# Designing a nanobody against RelE

The target was the addiction module toxin RelE.

Target sequence: MIYELAFDHRALKEWQKLGHTVREQFKKKLSERLINPRVPAAKLHGHTDRYKIKLRASGYRLVYQVIDEKVVLLVISVGKREGSDVYHMADTR

Starting nanobody, numbered sequentially along its chain: QVQLVESGGGLVQPGGSLRLSCAASGRIFYSDILNWVRQPPGKGLEWVSGIYYYDSSTTYADSVEGRFTIIRDNDKKMVYLQMTSLKTEDTAVYYCARTDILRDSLVYEGQGTQVTVSS

All structures and effects on binding described here were predicted rather than measured, and they may be mistaken.

## Step 1: F29L

The starting nanobody was the first template. In its first binding loop, Phe29, which lay against target Glu4, became leucine. The variant came out ahead in the prediction and became the template. Leu29 touched the same glutamate, so the contacts did not explain the gain.

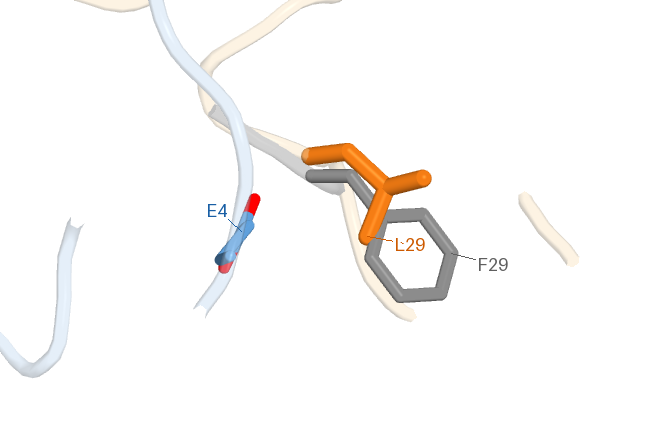
F29L beside target Glu4, with the old side chain in gray, the new one in orange and the target in blue. Here and below, any dashes link polar atoms that lie close in one sampled model; some don't hold up in repeat predictions, and the text doesn't count them.

## Step 2: Y52R

Arginine replaced Tyr52 in the binder's second loop. The tyrosine had hydrogen-bonded to the backbone of target Phe7 and rested against Phe7 and Leu12. The modelled interaction got much weaker, and the change was dropped. The variant could not be placed reliably, perhaps because a charged side chain suited those hydrophobic neighbors poorly.

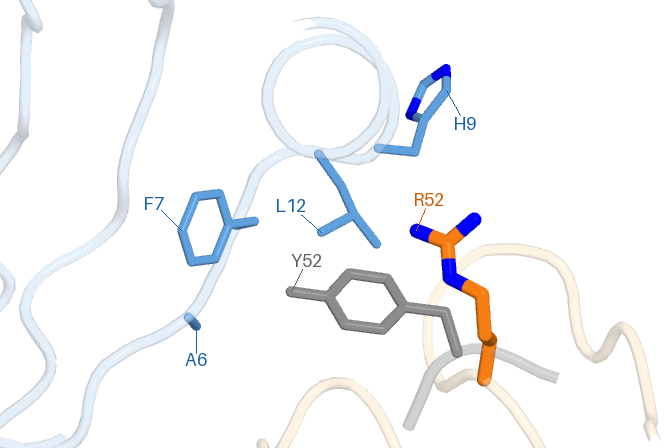
Y52R with target Ala6, Phe7, His9 and Leu12.

## Step 3: Y30R

Binder Tyr30, changed here to arginine, had made a backbone hydrogen bond to target Glu4 and covered the strand residues Glu4 and Val72. The prediction put this variant far behind the template. Arg30 kept those contacts and even added a salt bridge to Glu4. The ion pair apparently could not replace the fit of a broad aromatic ring against the strands.

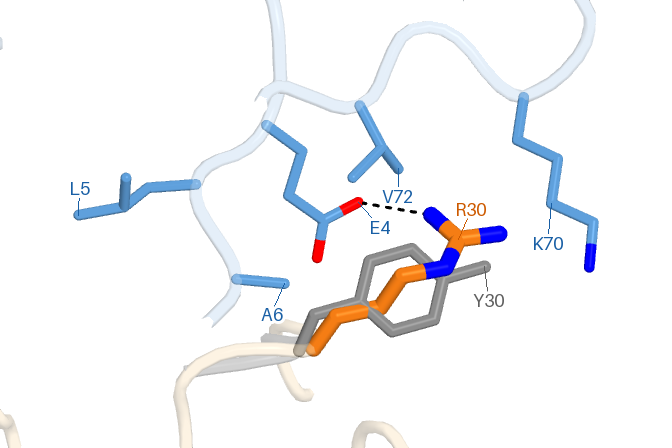
Y30R near target Glu4, Ala6 and Val72.

## Step 4: D55G and S57D

Both changes lay in the second loop, where Asp55 had hydrogen-bonded to target His9 and Ser57 had just grazed it. Together they made the modelled interaction much weaker, and neither was kept.

Gly55 had no lasting contact, while Asp57 formed a salt bridge with target Lys13. The binder shifted: its Arg27 and Ser31 reached target Lys70 and Phe7, respectively, but its Tyr30 lost hold of Glu4 and Val72. The lost contacts probably outweighed the new ones.

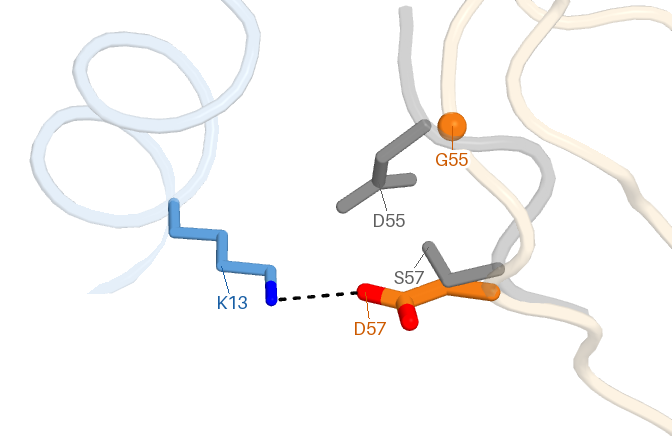
D55G and S57D with target Lys13, the old binder laid onto the new pose.

## Step 5: S31W, Y52I and D55L

Hydrophobic side chains went into three binder positions. Ser31 had brushed target Glu4 and Leu5, Tyr52 had engaged Phe7 and Leu12, and Asp55 had hydrogen-bonded to His9. The variant fell far behind in the prediction and was discarded. No dependable arrangement emerged. Crowding by tryptophan or the loss of hydrogen bonds could have been responsible, but the effects could not be separated.

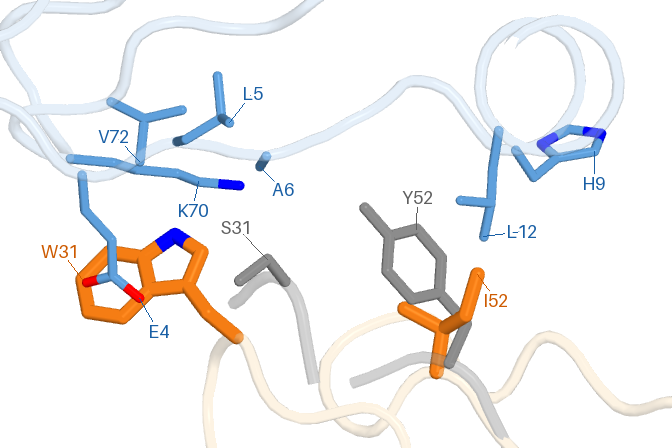
S31W and Y52I laid onto the earlier pose, near target Glu4, Leu5, His9 and Leu12.

## Step 6: Y54W and S57T

Binder Tyr54, which sat on the target's strand residues Ala6 and Leu74, became tryptophan, and Ser57, at the edge of target His9, became threonine. The modelled interaction got stronger, and both changes entered the template.

Trp54 kept the old partners and extended to target Ile67, Lys70 and Val72. Binder Thr57 and Tyr52 both settled against His9. The larger ring plausibly covered more of a mostly hydrophobic patch, although threonine may have shared the credit.

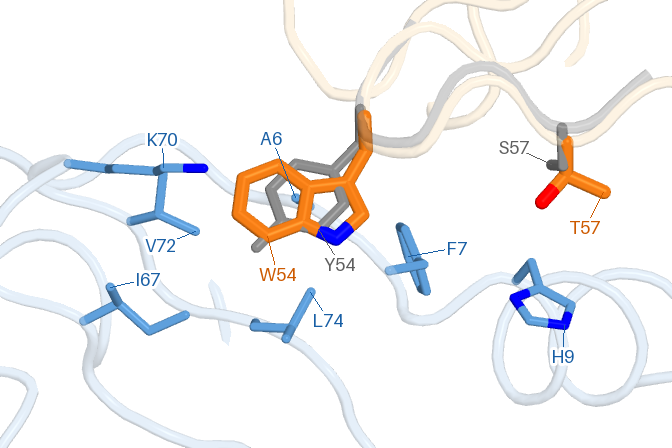
Y54W and S57T with target Ala6, His9, Ile67, Lys70, Val72 and Leu74.

## Step 7: W54D and D55G

Aspartate replaced binder Trp54, which had spanned that patch, and glycine replaced Asp55, the hydrogen-bond partner of target His9. This pair came out far behind in the prediction, leaving the template as it was.

Asp54 only skimmed His9, and Gly55 held no steady contact. The binder moved, gaining contacts through Arg27 and Ile101 but again pulling Tyr30 off target Glu4 and Val72. Uncovering the patch was probably costly, and the similar shift in step 4 suggested that D55G also contributed.

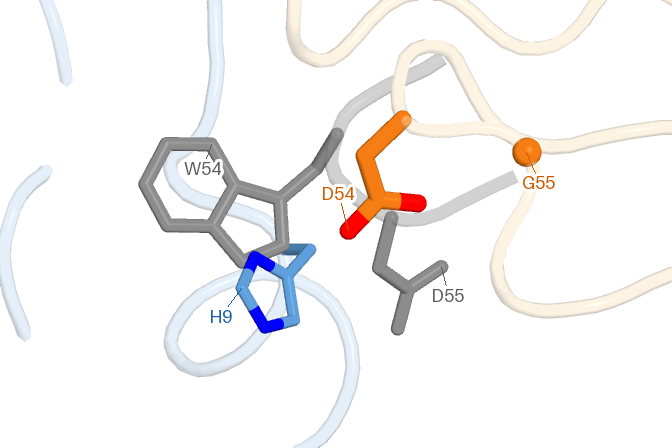
W54D and D55G with target His9, the old binder laid onto the new pose.

## Step 8: Y52L, Y53E and I101V

Binder Tyr52 had bonded to the backbone of target Phe7 and touched Phe7, His9 and Leu12. Tyr53 had no regular partner, and Ile101, in the third loop, had met target Leu12. With leucine, glutamate and valine in their places, the design came out ahead in the prediction and became the template.

Leu52 retained His9 and Leu12 without the hydrogen bond, Glu53 stayed unengaged, and Val101 touched both Phe7 and Leu12. Binder Tyr30, Ser31 and Ile33 gained contact with target Ala6, Phe7 and Leu12, respectively, while Leu29 eased away from Glu4. Smaller side chains may have let the surfaces nest more closely, though no change was tested alone.

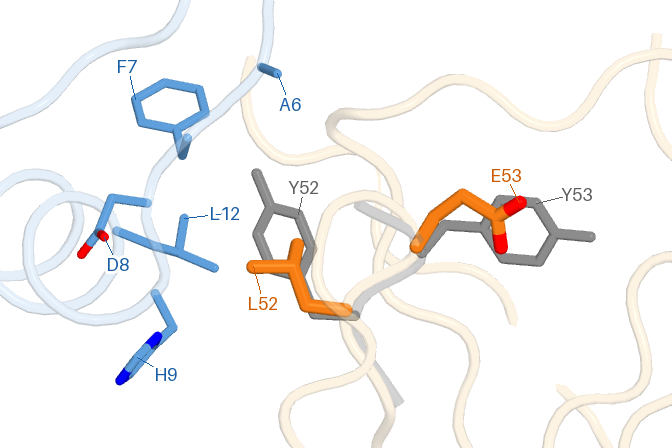
Y52L and Y53E near target Phe7, Asp8, His9 and Leu12.

## Step 9: L29D, Y30R and D55N

Of the binder residues changed here, Leu29 had only grazed target Glu4, while Tyr30 had lain across Glu4, Ala6 and Val72. Asp55 had hydrogen-bonded to both the backbone and side chain of target His9, despite sitting near the negatively charged Asp8. The modelled interaction became much weaker, and the template stood.

No trustworthy pose was found. Y30R had already been harmful alone, so this step could not show whether removing the charge at position 55 mattered.

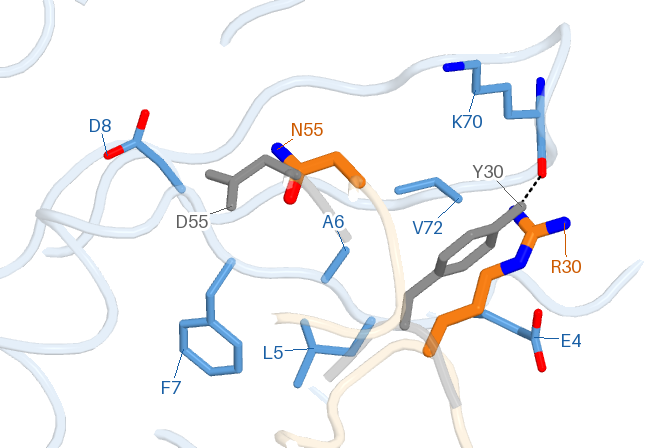
Y30R and D55N with target Glu4, Ala6, Asp8 and Val72.

## Step 10: D104R

This change reversed the charge of third-loop Asp104, which had formed a salt bridge with Arg23 on a target helix. The variant landed far behind in the prediction and was set aside. Arg104 still touched Arg23, but attraction had given way to neighboring positive charges, the likely source of the loss.

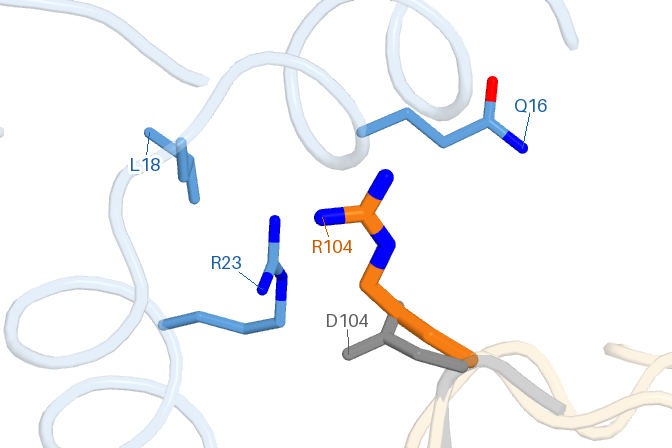
D104R with target Gln16, Leu18 and Arg23.

## Step 11: Y30P, S31T and D55T

Proline replaced binder Tyr30, whose backbone had bonded to target Glu4. Threonines replaced Ser31, which had touched target Phe7, and Asp55, which had held His9. The modelled interaction was much weaker than the template's, and the binder's position became uncertain. Proline lacks both an aromatic ring and a backbone NH, so it may have disrupted the strand contact, but the threonines could also have hurt.

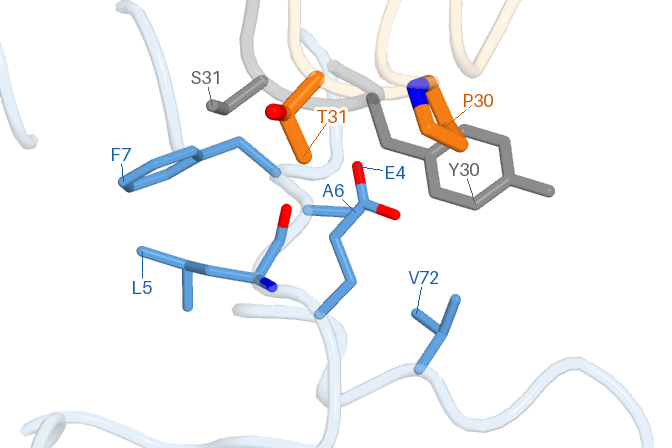
Y30P and S31T laid onto the earlier pose, near target Glu4, Ala6, Phe7 and Val72.

## Step 12: L52N and W54I

Binder Leu52, which had leaned on target His9 and Leu12, became asparagine. Trp54, which had covered the patch around target Val72, became isoleucine. The prediction left this design far behind the template, with no reliable pose to inspect. One change added polarity and the other removed a broad ring, so reduced hydrophobic coverage was a plausible cause.

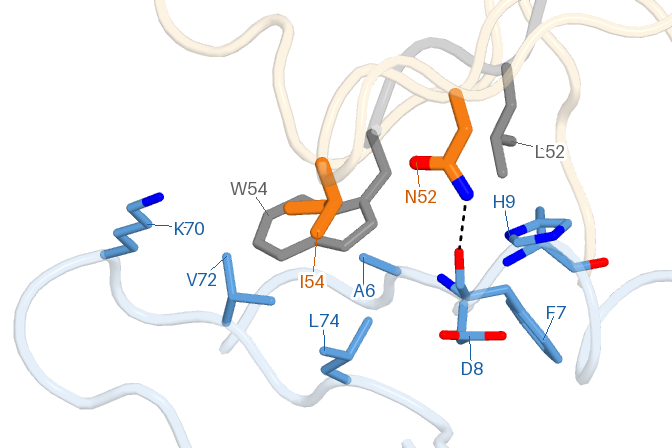
L52N and W54I with target Ala6, His9, Val72 and Leu74.

## Step 13: Y30H

Histidine took the place of binder Tyr30 over target Glu4, Ala6 and Val72. The modelled interaction got weaker, so tyrosine stayed. His30 preserved those contacts and the backbone hydrogen bond, and binder Asp55 no longer sat close to target Asp8. The contacts thus offered no clear explanation, though a smaller, more polar ring may have covered the strands less well.

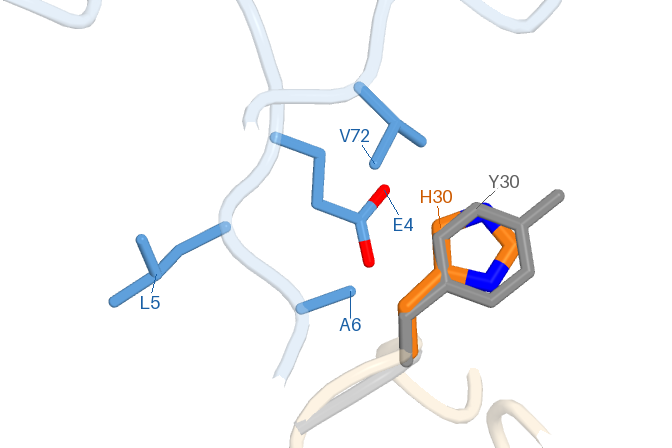
Y30H with target Glu4, Leu5, Ala6 and Val72.

## Step 14: Y30N, L52V and L102V

A side chain in each binding loop was shortened. Tyr30 had covered target Glu4, Ala6 and Val72, and Leu52 had met His9 and Leu12. Leu102 had touched target Leu5 and Lys27, with a backbone hydrogen bond to the latter. The variant came out far behind in the prediction and was not kept.

Asn30 added a hydrogen bond to Glu4 but lost Val72, Val52 scarcely reached the target, and Val102 lost Leu5. Binder Ser31 gained a backbone hydrogen bond with Leu5, and Asp104 a salt bridge with Lys27. The added polar contacts apparently did not make up for the lost hydrophobic ones.

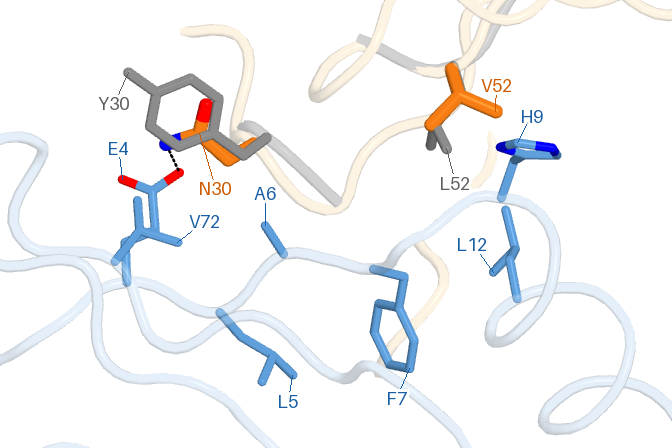
Y30N and L52V with target Glu4, Ala6, His9, Leu12 and Val72.

## Step 15: S31F

Binder Ser31, a small residue next to target Phe7, became phenylalanine. In the prediction, the variant came out behind the template. Phe31 touched target Leu5 as well as Phe7, so a wider reach was no guarantee of improvement. Its bulk may have strained the local fit, although the contacts did not show this.

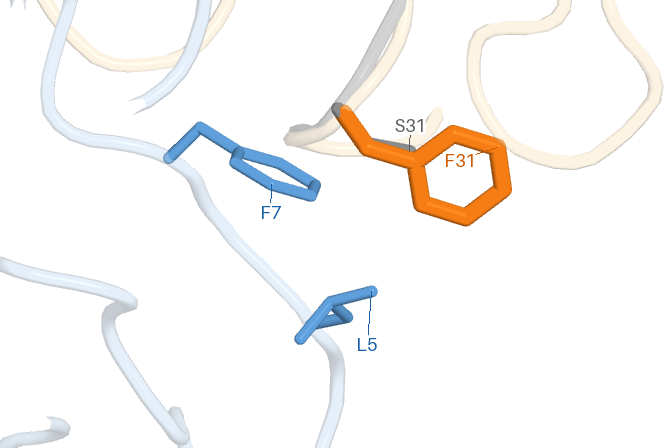
S31F beside target Leu5 and Phe7.

## Step 16: D55I

Isoleucine replaced binder Asp55, which had hydrogen-bonded to target His9 while lying near the like charge of Asp8. The modelled interaction weakened greatly, and aspartate was retained. The variant had no well-defined placement. Because this change came alone, it suggested that the hydrogen bonds to His9 were worth more than any relief from charge repulsion.

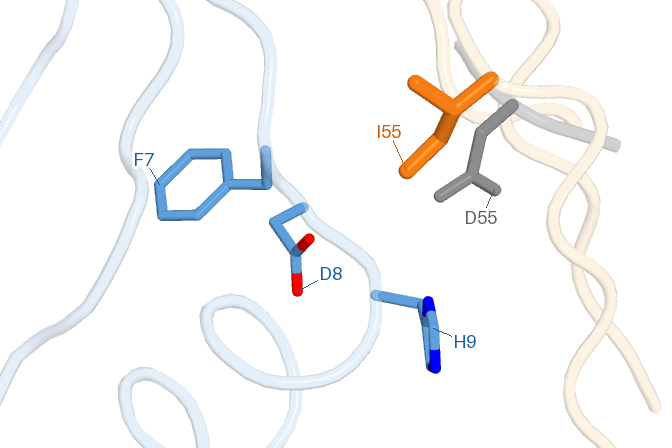
D55I with target Phe7, Asp8 and His9.

## Step 17: D104W

Binder Asp104, the salt-bridge partner of target Arg23, became tryptophan. The design finished far behind the template in the prediction. Trp104 lay against target Gln16 instead, and binder Ser31 lost contact with target Phe7. Both a neutral and a positive replacement had now fared badly, pointing to the lost salt bridge, though both were also much bulkier than aspartate.

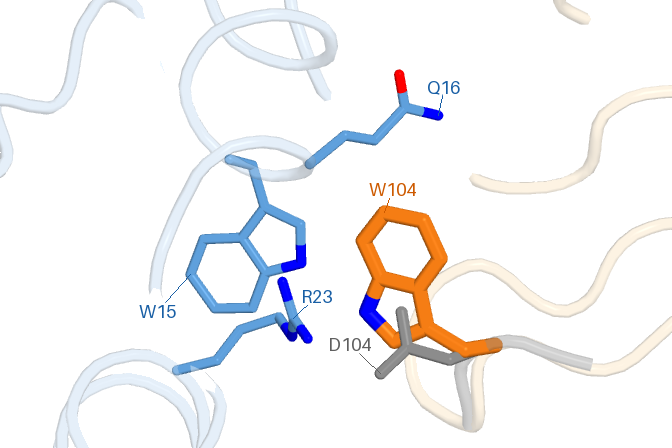
D104W with target Trp15, Gln16 and Arg23.

## The final design

The best design was the template from step 8, carrying F29L, Y52L, Y53E, Y54W, S57T and I101V. It came out far ahead of the starting nanobody in the prediction, and its interface was modelled with confidence.

Final sequence: QVQLVESGGGLVQPGGSLRLSCAASGRILYSDILNWVRQPPGKGLEWVSGILEWDSTTTYADSVEGRFTIIRDNDKKMVYLQMTSLKTEDTAVYYCARTDVLRDSLVYEGQGTQVTVSS

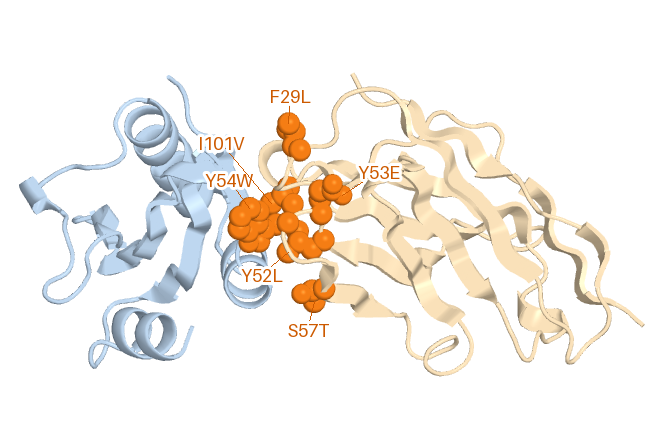
The final complex, with the target in pale blue, the binder in pale orange and side chains that differ from the start as orange spheres.

## What the predictions favored against RelE

Over the target's strands, the predictions favored large aromatic side chains: tyrosine at binder position 30 across Glu4, Ala6 and Val72, and tryptophan at 54 across Ala6, Ile67, Lys70, Val72 and Leu74. Around target Phe7 and Leu12, the best design used moderate aliphatic residues, Ile33, Leu52 and Val101, alongside a small Ser31. Its Leu102 reached target Leu5 and Lys27. The preferences at 52, 54, 101 and 102 rested largely on combined changes, and position 33 was never varied.

Among polar contacts, the predictions favored aspartate at binder position 55, which joined Thr57 in hydrogen-bonding to target His9, and aspartate at 104, opposite target Arg23. Binder Arg27 also paired with target Glu4, but its importance went untested.

The changes to avoid, by these predictions, were replacing either aspartate, putting arginine at 30 or 52, shrinking the aromatic side chains at 30 and 54, and adding bulk at 31. Variants that gained a salt bridge or hydrogen bond while giving up Tyr30 or Asp55 still came out behind.